Side-chain changes in a minibinder against a clostridial macro domain protein

The binder covers a surface of the target, a macro domain-containing protein from Clostridia, where an exposed strand edge runs between two helices. The binder has 66 residues and pairs its first strand with that edge, while its second strand and helix cover the surroundings. All structures and binding outcomes here are computed, and none comes from an experiment.

Target sequence: MIKYYEGDIFSSNADLICHQVNCQGVFGRGMAGQVKKLFPEVEKSYKILTKQWTEEVGGKTAKLLGRVSAQPVEKDGRWFLIANLYGQDDYGKNGVYTDYEALEKALEEICEFLTVRGRNETAAFPQGMGCGFGGGDWDVVEAIIKRVFEDYPGEVQIWKYDGK

Starting binder: MRRFEPLDFEELDNVRLLASIQFVGGNFIFLVFDEDGNVLYRAESPEAIEALDEVIEELKRRLRRR

Here is the predicted structure of the unmutated complex.
Amino acid sequence: MIKYYEGDIFSSNADLICHQVNCQGVFGRGMAGQVKKLFPEVEKSYKILTKQWTEEVGGKTAKLLGRVSAQPVEKDGRWFLIANLYGQDDYGKNGVYTDYEALEKALEEICEFLTVRGRNETAAFPQGMGCGFGGGDWDVVEAIIKRVFEDYPGEVQIWKYDGK
Amino acid sequence: MRRFEPLDFEELDNVRLLASIQFVGGNFIFLVFDEDGNVLYRAESPEAIEALDEVIEELKRRLRRR
């Protein structure tokens, strides 16, 4: 069941908050910049894992597309997971970097993880995930989320940034 | 490769921990590692889910003891 909210996704009641990352080990734009600011341990684990994975695949970072990692974090006495969805290889200012097939694969892994846990946990996604500097089309990304989570019994949240 | 060992938080009491669950090829892999990237603990499905819960509970205990 998908519900729409406006406001600060990091103050949600979600058990898992997802954002798209690149395969280069660089946080610095959009939601990743906020994640780095609020939860520096997420950037640390992301960089370590990305480096390790890149070495395992002989430097071929595109092989990381579709992967997911998640880091436990705490805010205001509540623990939850921040999930890094490897939905783009490179990054830049001018172009389409979002790989929809990779993003769908990552979302399928998240849905499977939550299903195996069997606790009907809440997953949250920022509206516009993969669309700003990632260059993706939100209508496409939202359709993928709806399709992947169609039969998921827990709540799925889409959070619109309210300008603050 | 499967590894199943209980996580020993007493040996890790003064170590700053980074924890992550990874999803690679449909496998869940749980890692505990330090800031230098040394893997201190590794579990794979289905044990990874339980290991994540144990780490979260330990992090909560450390927060309450401040």

Each step modifies the baseline, the best design so far, and is compared with it. Residues belong to the binder unless marked as the target's.

The first step, phenylalanine in place of Leu18 and serine in place of Ile21, lowers predicted affinity. Both sit in the first strand. Phe18 adds contact with target Ser45. Ser21 keeps the backbone hydrogen bond to target Ala70 but loses isoleucine's packing against target Ala70 and Phe113, a plausible cost of a small polar side chain at a hydrophobic site.

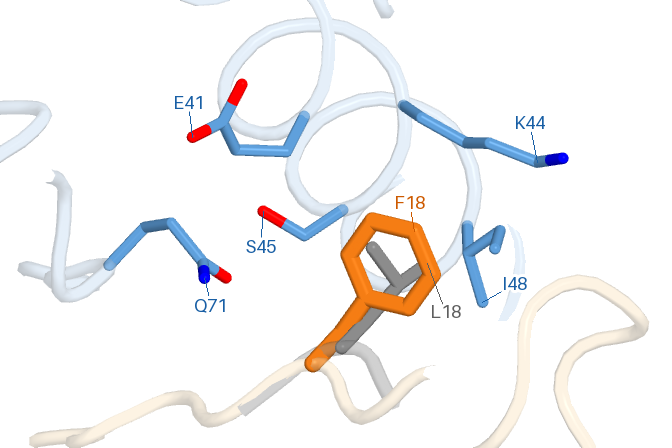
Phenylalanine (new, orange) in place of Leu18 (old, gray), with target Glu41, Lys44 and Ser45 in blue. Dashes in these pictures mark polar contacts in a single prediction; some don't hold up in repeat predictions, and the text doesn't count them.

Tryptophan in place of Ser20, with methionine in place of Leu59, is predicted to be neutral. Trp20 trades a hydrogen bond to the backbone of target Ala70 for packing against target Ser45, Ile48, Leu49 and Gln71, and these effects may cancel. In the helix, Met59 rests on target Trp79 as leucine does.

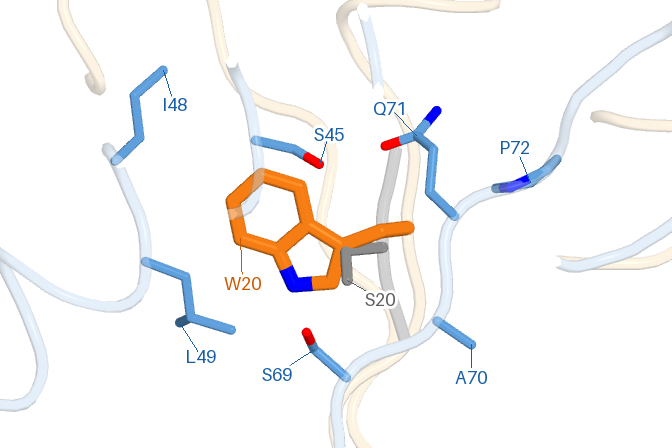
Tryptophan in place of Ser20, with target Ser45, Ile48, Leu49 and Gln71.

Tyrosine in place of Arg16 and threonine in place of Ala19 leave predicted affinity about the same. Tyr16 removes a positive loop charge near target Lys44, and Thr19 adds a hydrogen bond to target Gln71. Ser20 loses its bond to target Ala70, perhaps offsetting any gain.

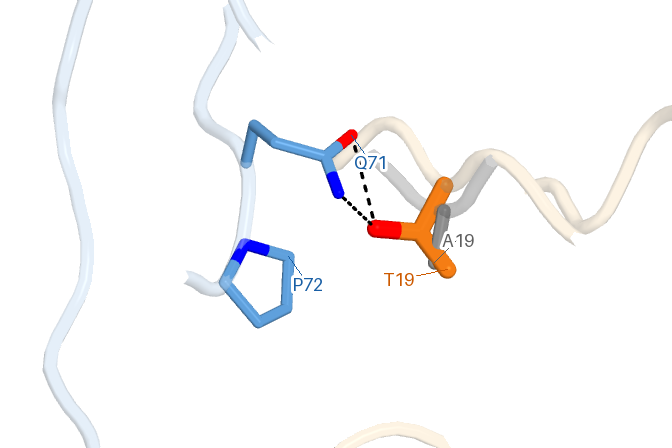
Threonine in place of Ala19, with target Gln71 and Pro72.

With glutamine in place of Ala19 and tyrosine in place of Leu52, the design is expected to bind about as well as the baseline. Tyr52 extends from the helix to target Pro72 and Arg117. Position 19 loses its backbone hydrogen bond to target Gln71, while Ser20 gains a bond to that residue and Gly25 gains one to target Glu109.

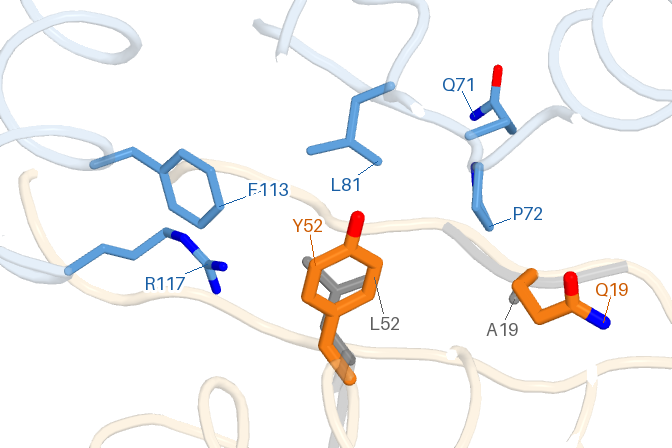
Tyrosine in place of Leu52 and glutamine in place of Ala19, with target Gln71, Pro72, Leu81 and Arg117.

Valine in place of Gly26 and lysine in place of Leu63 are together predicted to be neutral. Lys63 forms a salt bridge with target Glu74, but loop position 26 gives up its backbone hydrogen bond to target Glu109, possibly an even exchange.

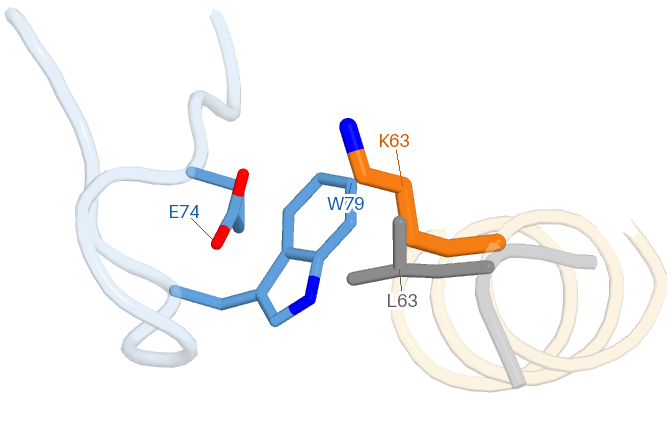
Lysine in place of Leu63, with target Glu74 and Trp79.

Leucine in place of both Asp34 and Asp53 makes predicted affinity far lower, and the binder cannot be placed reliably on the target. In the baseline, loop residue Asp34 only grazes target Ile48, whereas Asp53 in the helix forms salt bridges with target Arg117 and Arg119. Losing that charge pairing is the likelier cause.

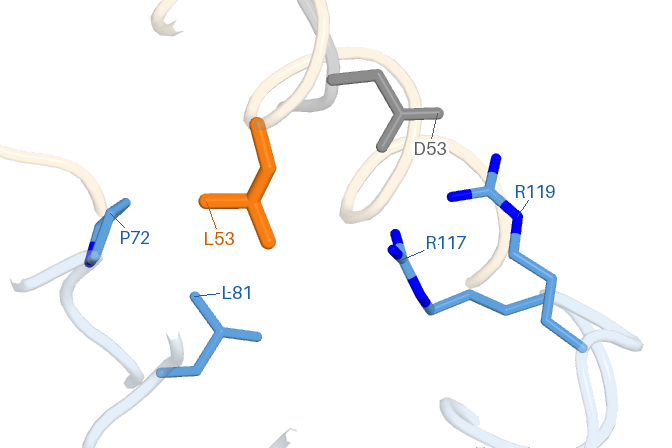
Leucine in place of Asp53, overlaid on the baseline pose, with target Arg117 and Arg119.

Proline in place of Ala19 and methionine in place of Tyr41 make predicted affinity far higher, and this design replaces the starting binder as the baseline. Pro19 still lies against target Pro72 but loses the backbone hydrogen bond to target Gln71. Position 41, in the third strand, has no lasting target contact before or after. Ser20 switches its hydrogen bond to target Gln71, Gly25 bonds to target Glu109, and Phe23 reaches target Ile110. The same new hydrogen bonds appear in the neutral Gln19 variant, so they do not explain the gain by themselves. Proline may hold the strand in a favorable shape, but neither change is tested alone.

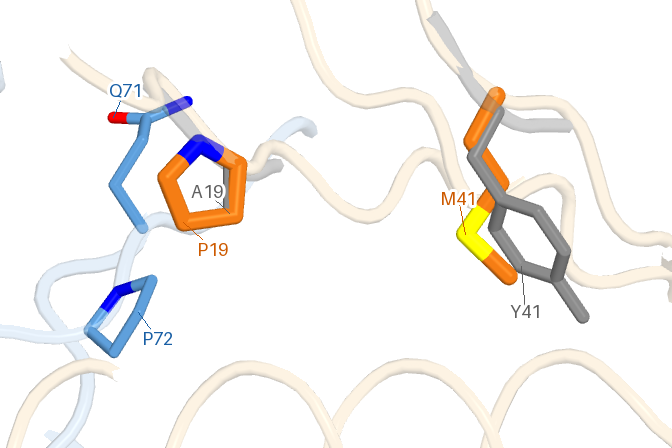
Proline in place of Ala19 and methionine in place of Tyr41, with target Gln71 and Pro72.

Arginine in place of Phe23, with leucine in place of Asp34, is predicted to be deleterious. Phe23 pairs its backbone with target Val68 and nestles among target Val68, Glu109, Ile110 and Phe113. Arg23 makes a salt bridge with target Glu109 but abandons the backbone pairing and the hydrophobic residues, suggesting that charge suits this pocket poorly. Leu34 stays at the fringe of the interface.

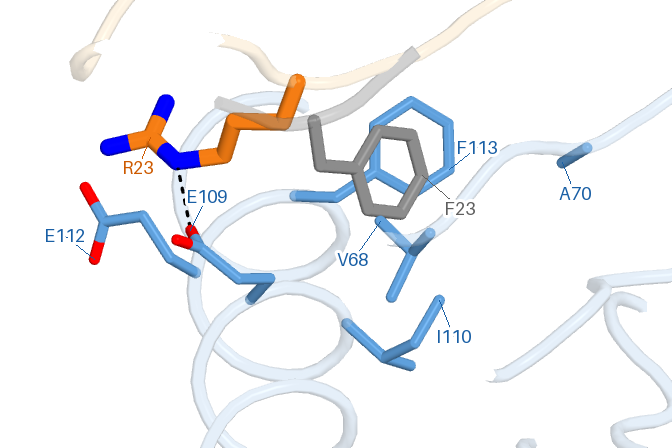
Arginine in place of Phe23, with target Val68, Glu109, Ile110 and Phe113.

A design with leucine in place of Ile49 and histidine in place of Leu52 is expected to be a weaker binder. Leu49 preserves contact with target Arg117, but the more polar His52 only brushes target Pro72, and Asp53 loses its salt bridge to target Arg117. The helix may sit less snugly as a result.

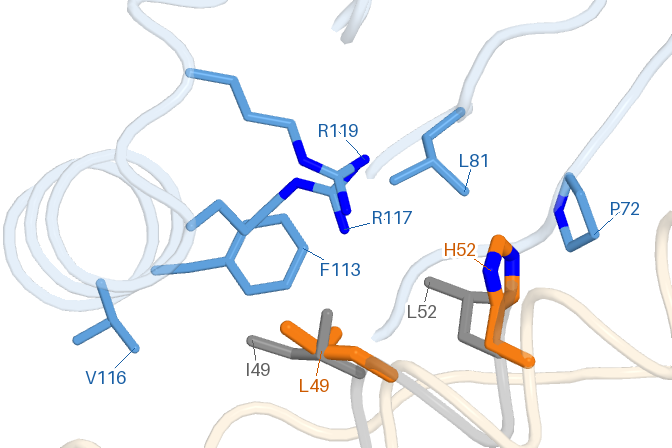
Leucine in place of Ile49 and histidine in place of Leu52, with target Pro72, Leu81 and Arg117.

With valine in place of Pro19 and arginine in place of Phe23, predicted affinity is far lower. Val19 restores the backbone hydrogen bond to target Gln71, but Arg23 again leaves the pocket, and now Ile21 also loses its pairing with target Ala70. The drop exceeds that of the earlier Arg23 variant, consistent with proline helping to keep the strand aligned.

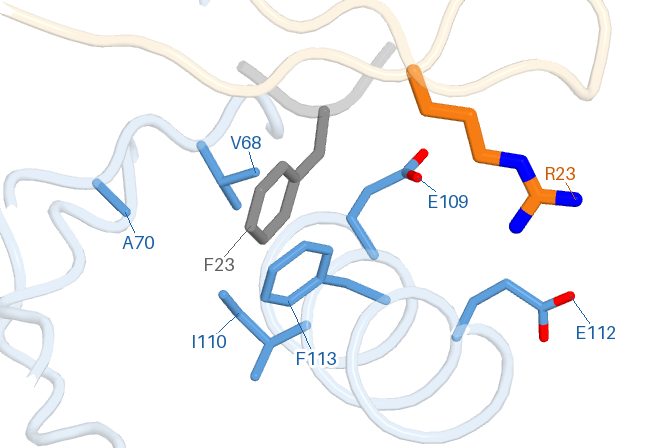
Arginine in place of Phe23, with target Val68, Ala70, Glu109 and Glu112.

Tyrosine in place of both Phe23 and Phe33 is predicted to be deleterious. Tyr23 keeps the backbone pairing and hydrogen bonds to target Glu112, but no longer packs against target Val68, Ile110 or Phe113. Its hydroxyl probably draws the ring toward the polar rim. In the second strand, Tyr33 gains a hydrogen bond to target Gln52 as Gly37 loses one.

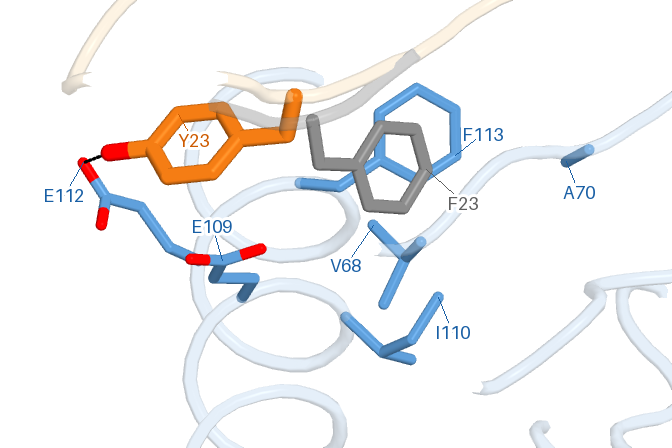
Tyrosine in place of Phe23, with target Val68, Glu109, Glu112 and Phe113.

Isoleucine in place of Pro19 and serine in place of Phe23 give what is expected to be a much weaker binder. Ile19 recovers the backbone bond to target Gln71, while Ser20 loses its bond there. Ser23 hydrogen bonds to target Glu109 but loses the pairing with target Val68, and it appears too small and polar to fill the pocket.

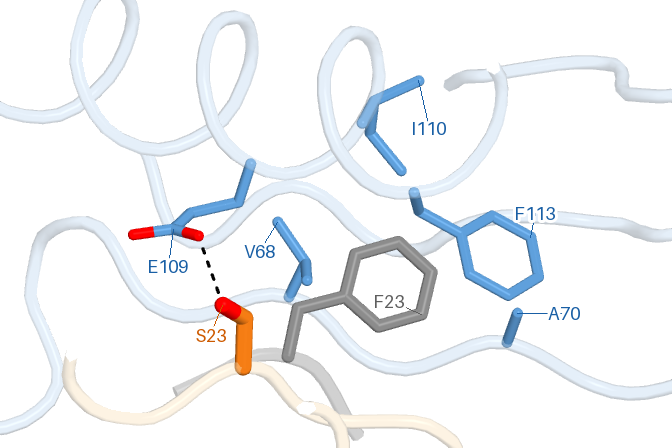
Serine in place of Phe23, with target Val68, Glu109, Ile110 and Phe113.

Arginine in place of Ile21 and tyrosine in place of Gly26 are predicted to be strongly deleterious, and no dependable bound arrangement emerges. Arginine would bring a long, charged side chain to where isoleucine meets target Ala70, and tyrosine may distort the glycine loop that bonds to target Glu109. Either could be responsible.

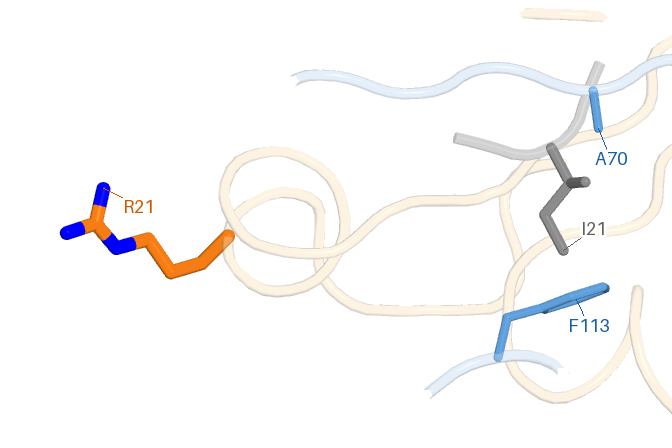
Arginine in place of Ile21, overlaid on the baseline pose, with target Ala70 and Phe113.

Glutamate in place of Leu18, with tryptophan in place of Lys60, lowers predicted affinity. Glu18 turns a packing contact with target Lys44 into a salt bridge, and Trp60 lies against target Trp79 as lysine does. Phe33 parts from target Ile48 and Leu52 from target Pro72, losses that the new charge pair may not repay.

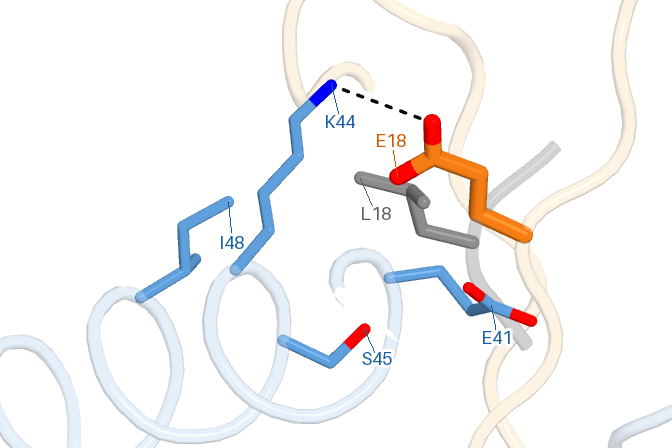
Glutamate in place of Leu18, with target Glu41, Lys44, Ser45 and Ile48.

Phenylalanine in place of Ile21 and threonine in place of Asp53 are expected to make a weaker binder. Phe21 retains the contacts with target Ala70 and adds target Phe113. Thr53 has no stable target contact, so the lost salt bridges to target Arg117 and Arg119 are the more probable explanation.

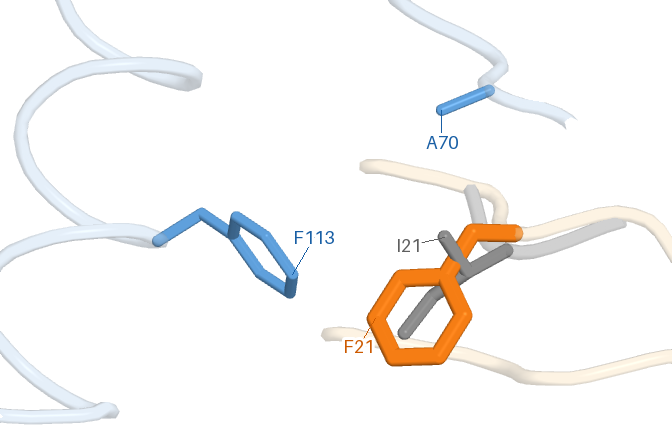
Phenylalanine in place of Ile21, with target Ala70 and Phe113.

With methionine in place of Phe23 and histidine in place of Phe28, predicted affinity is higher, and both changes join the baseline. Flexible and nonpolar, Met23 preserves the backbone pairing and the packing against target Val68, Glu109, Ile110 and Phe113. In the second strand, His28 stays on target Phe113 and Val116 but releases target Glu112. The contacts suggest why the pair is tolerated, though not why it is favored.

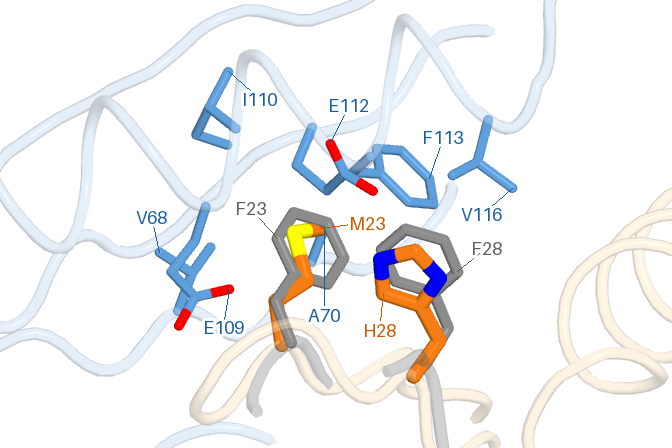
Methionine in place of Phe23 and histidine in place of Phe28, with target Val68, Ile110, Phe113 and Val116.

This design, carrying Pro19, Met23, His28 and Met41, is the best overall. Its interface is modelled with confidence, and its predicted affinity is far higher than that of the starting binder.

Final binder: MRRFEPLDFEELDNVRLLPSIQMVGGNHIFLVFDEDGNVLMRAESPEAIEALDEVIEELKRRLRRR

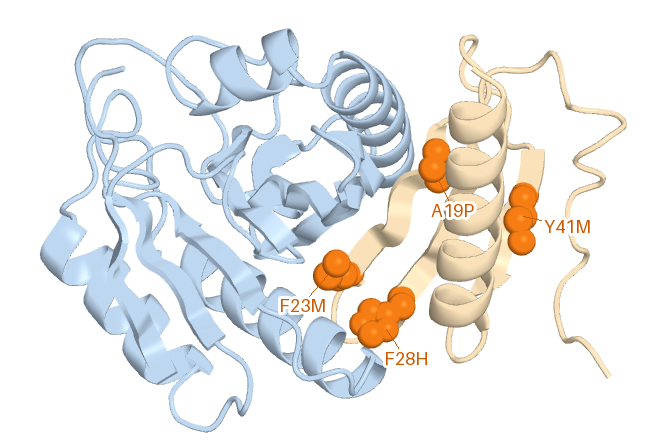
The final complex, with the target pale blue, the binder pale orange and side chains that differ from the start as orange spheres.

For this target, the predictions favor a strand whose positions 21 and 23 pair with the backbone of target Ala70 and Val68 and carry nonpolar side chains: isoleucine at 21, and methionine or phenylalanine at 23. Around that core, they favor aspartate at 53 facing target Arg117 and Arg119, and the best design retains a glycine loop at 25 and 26 bonded to target Glu109. Pro19 with Met41, and Met23 with His28, are predicted to be beneficial as pairs.

The predictions disfavor designs with charged or hydroxyl-bearing side chains at 21 or 23, or without the negative charge at 53. New salt bridges and hydrogen bonds bring no predicted gain where they come at the expense of strand pairing or of packing in the hydrophobic pocket.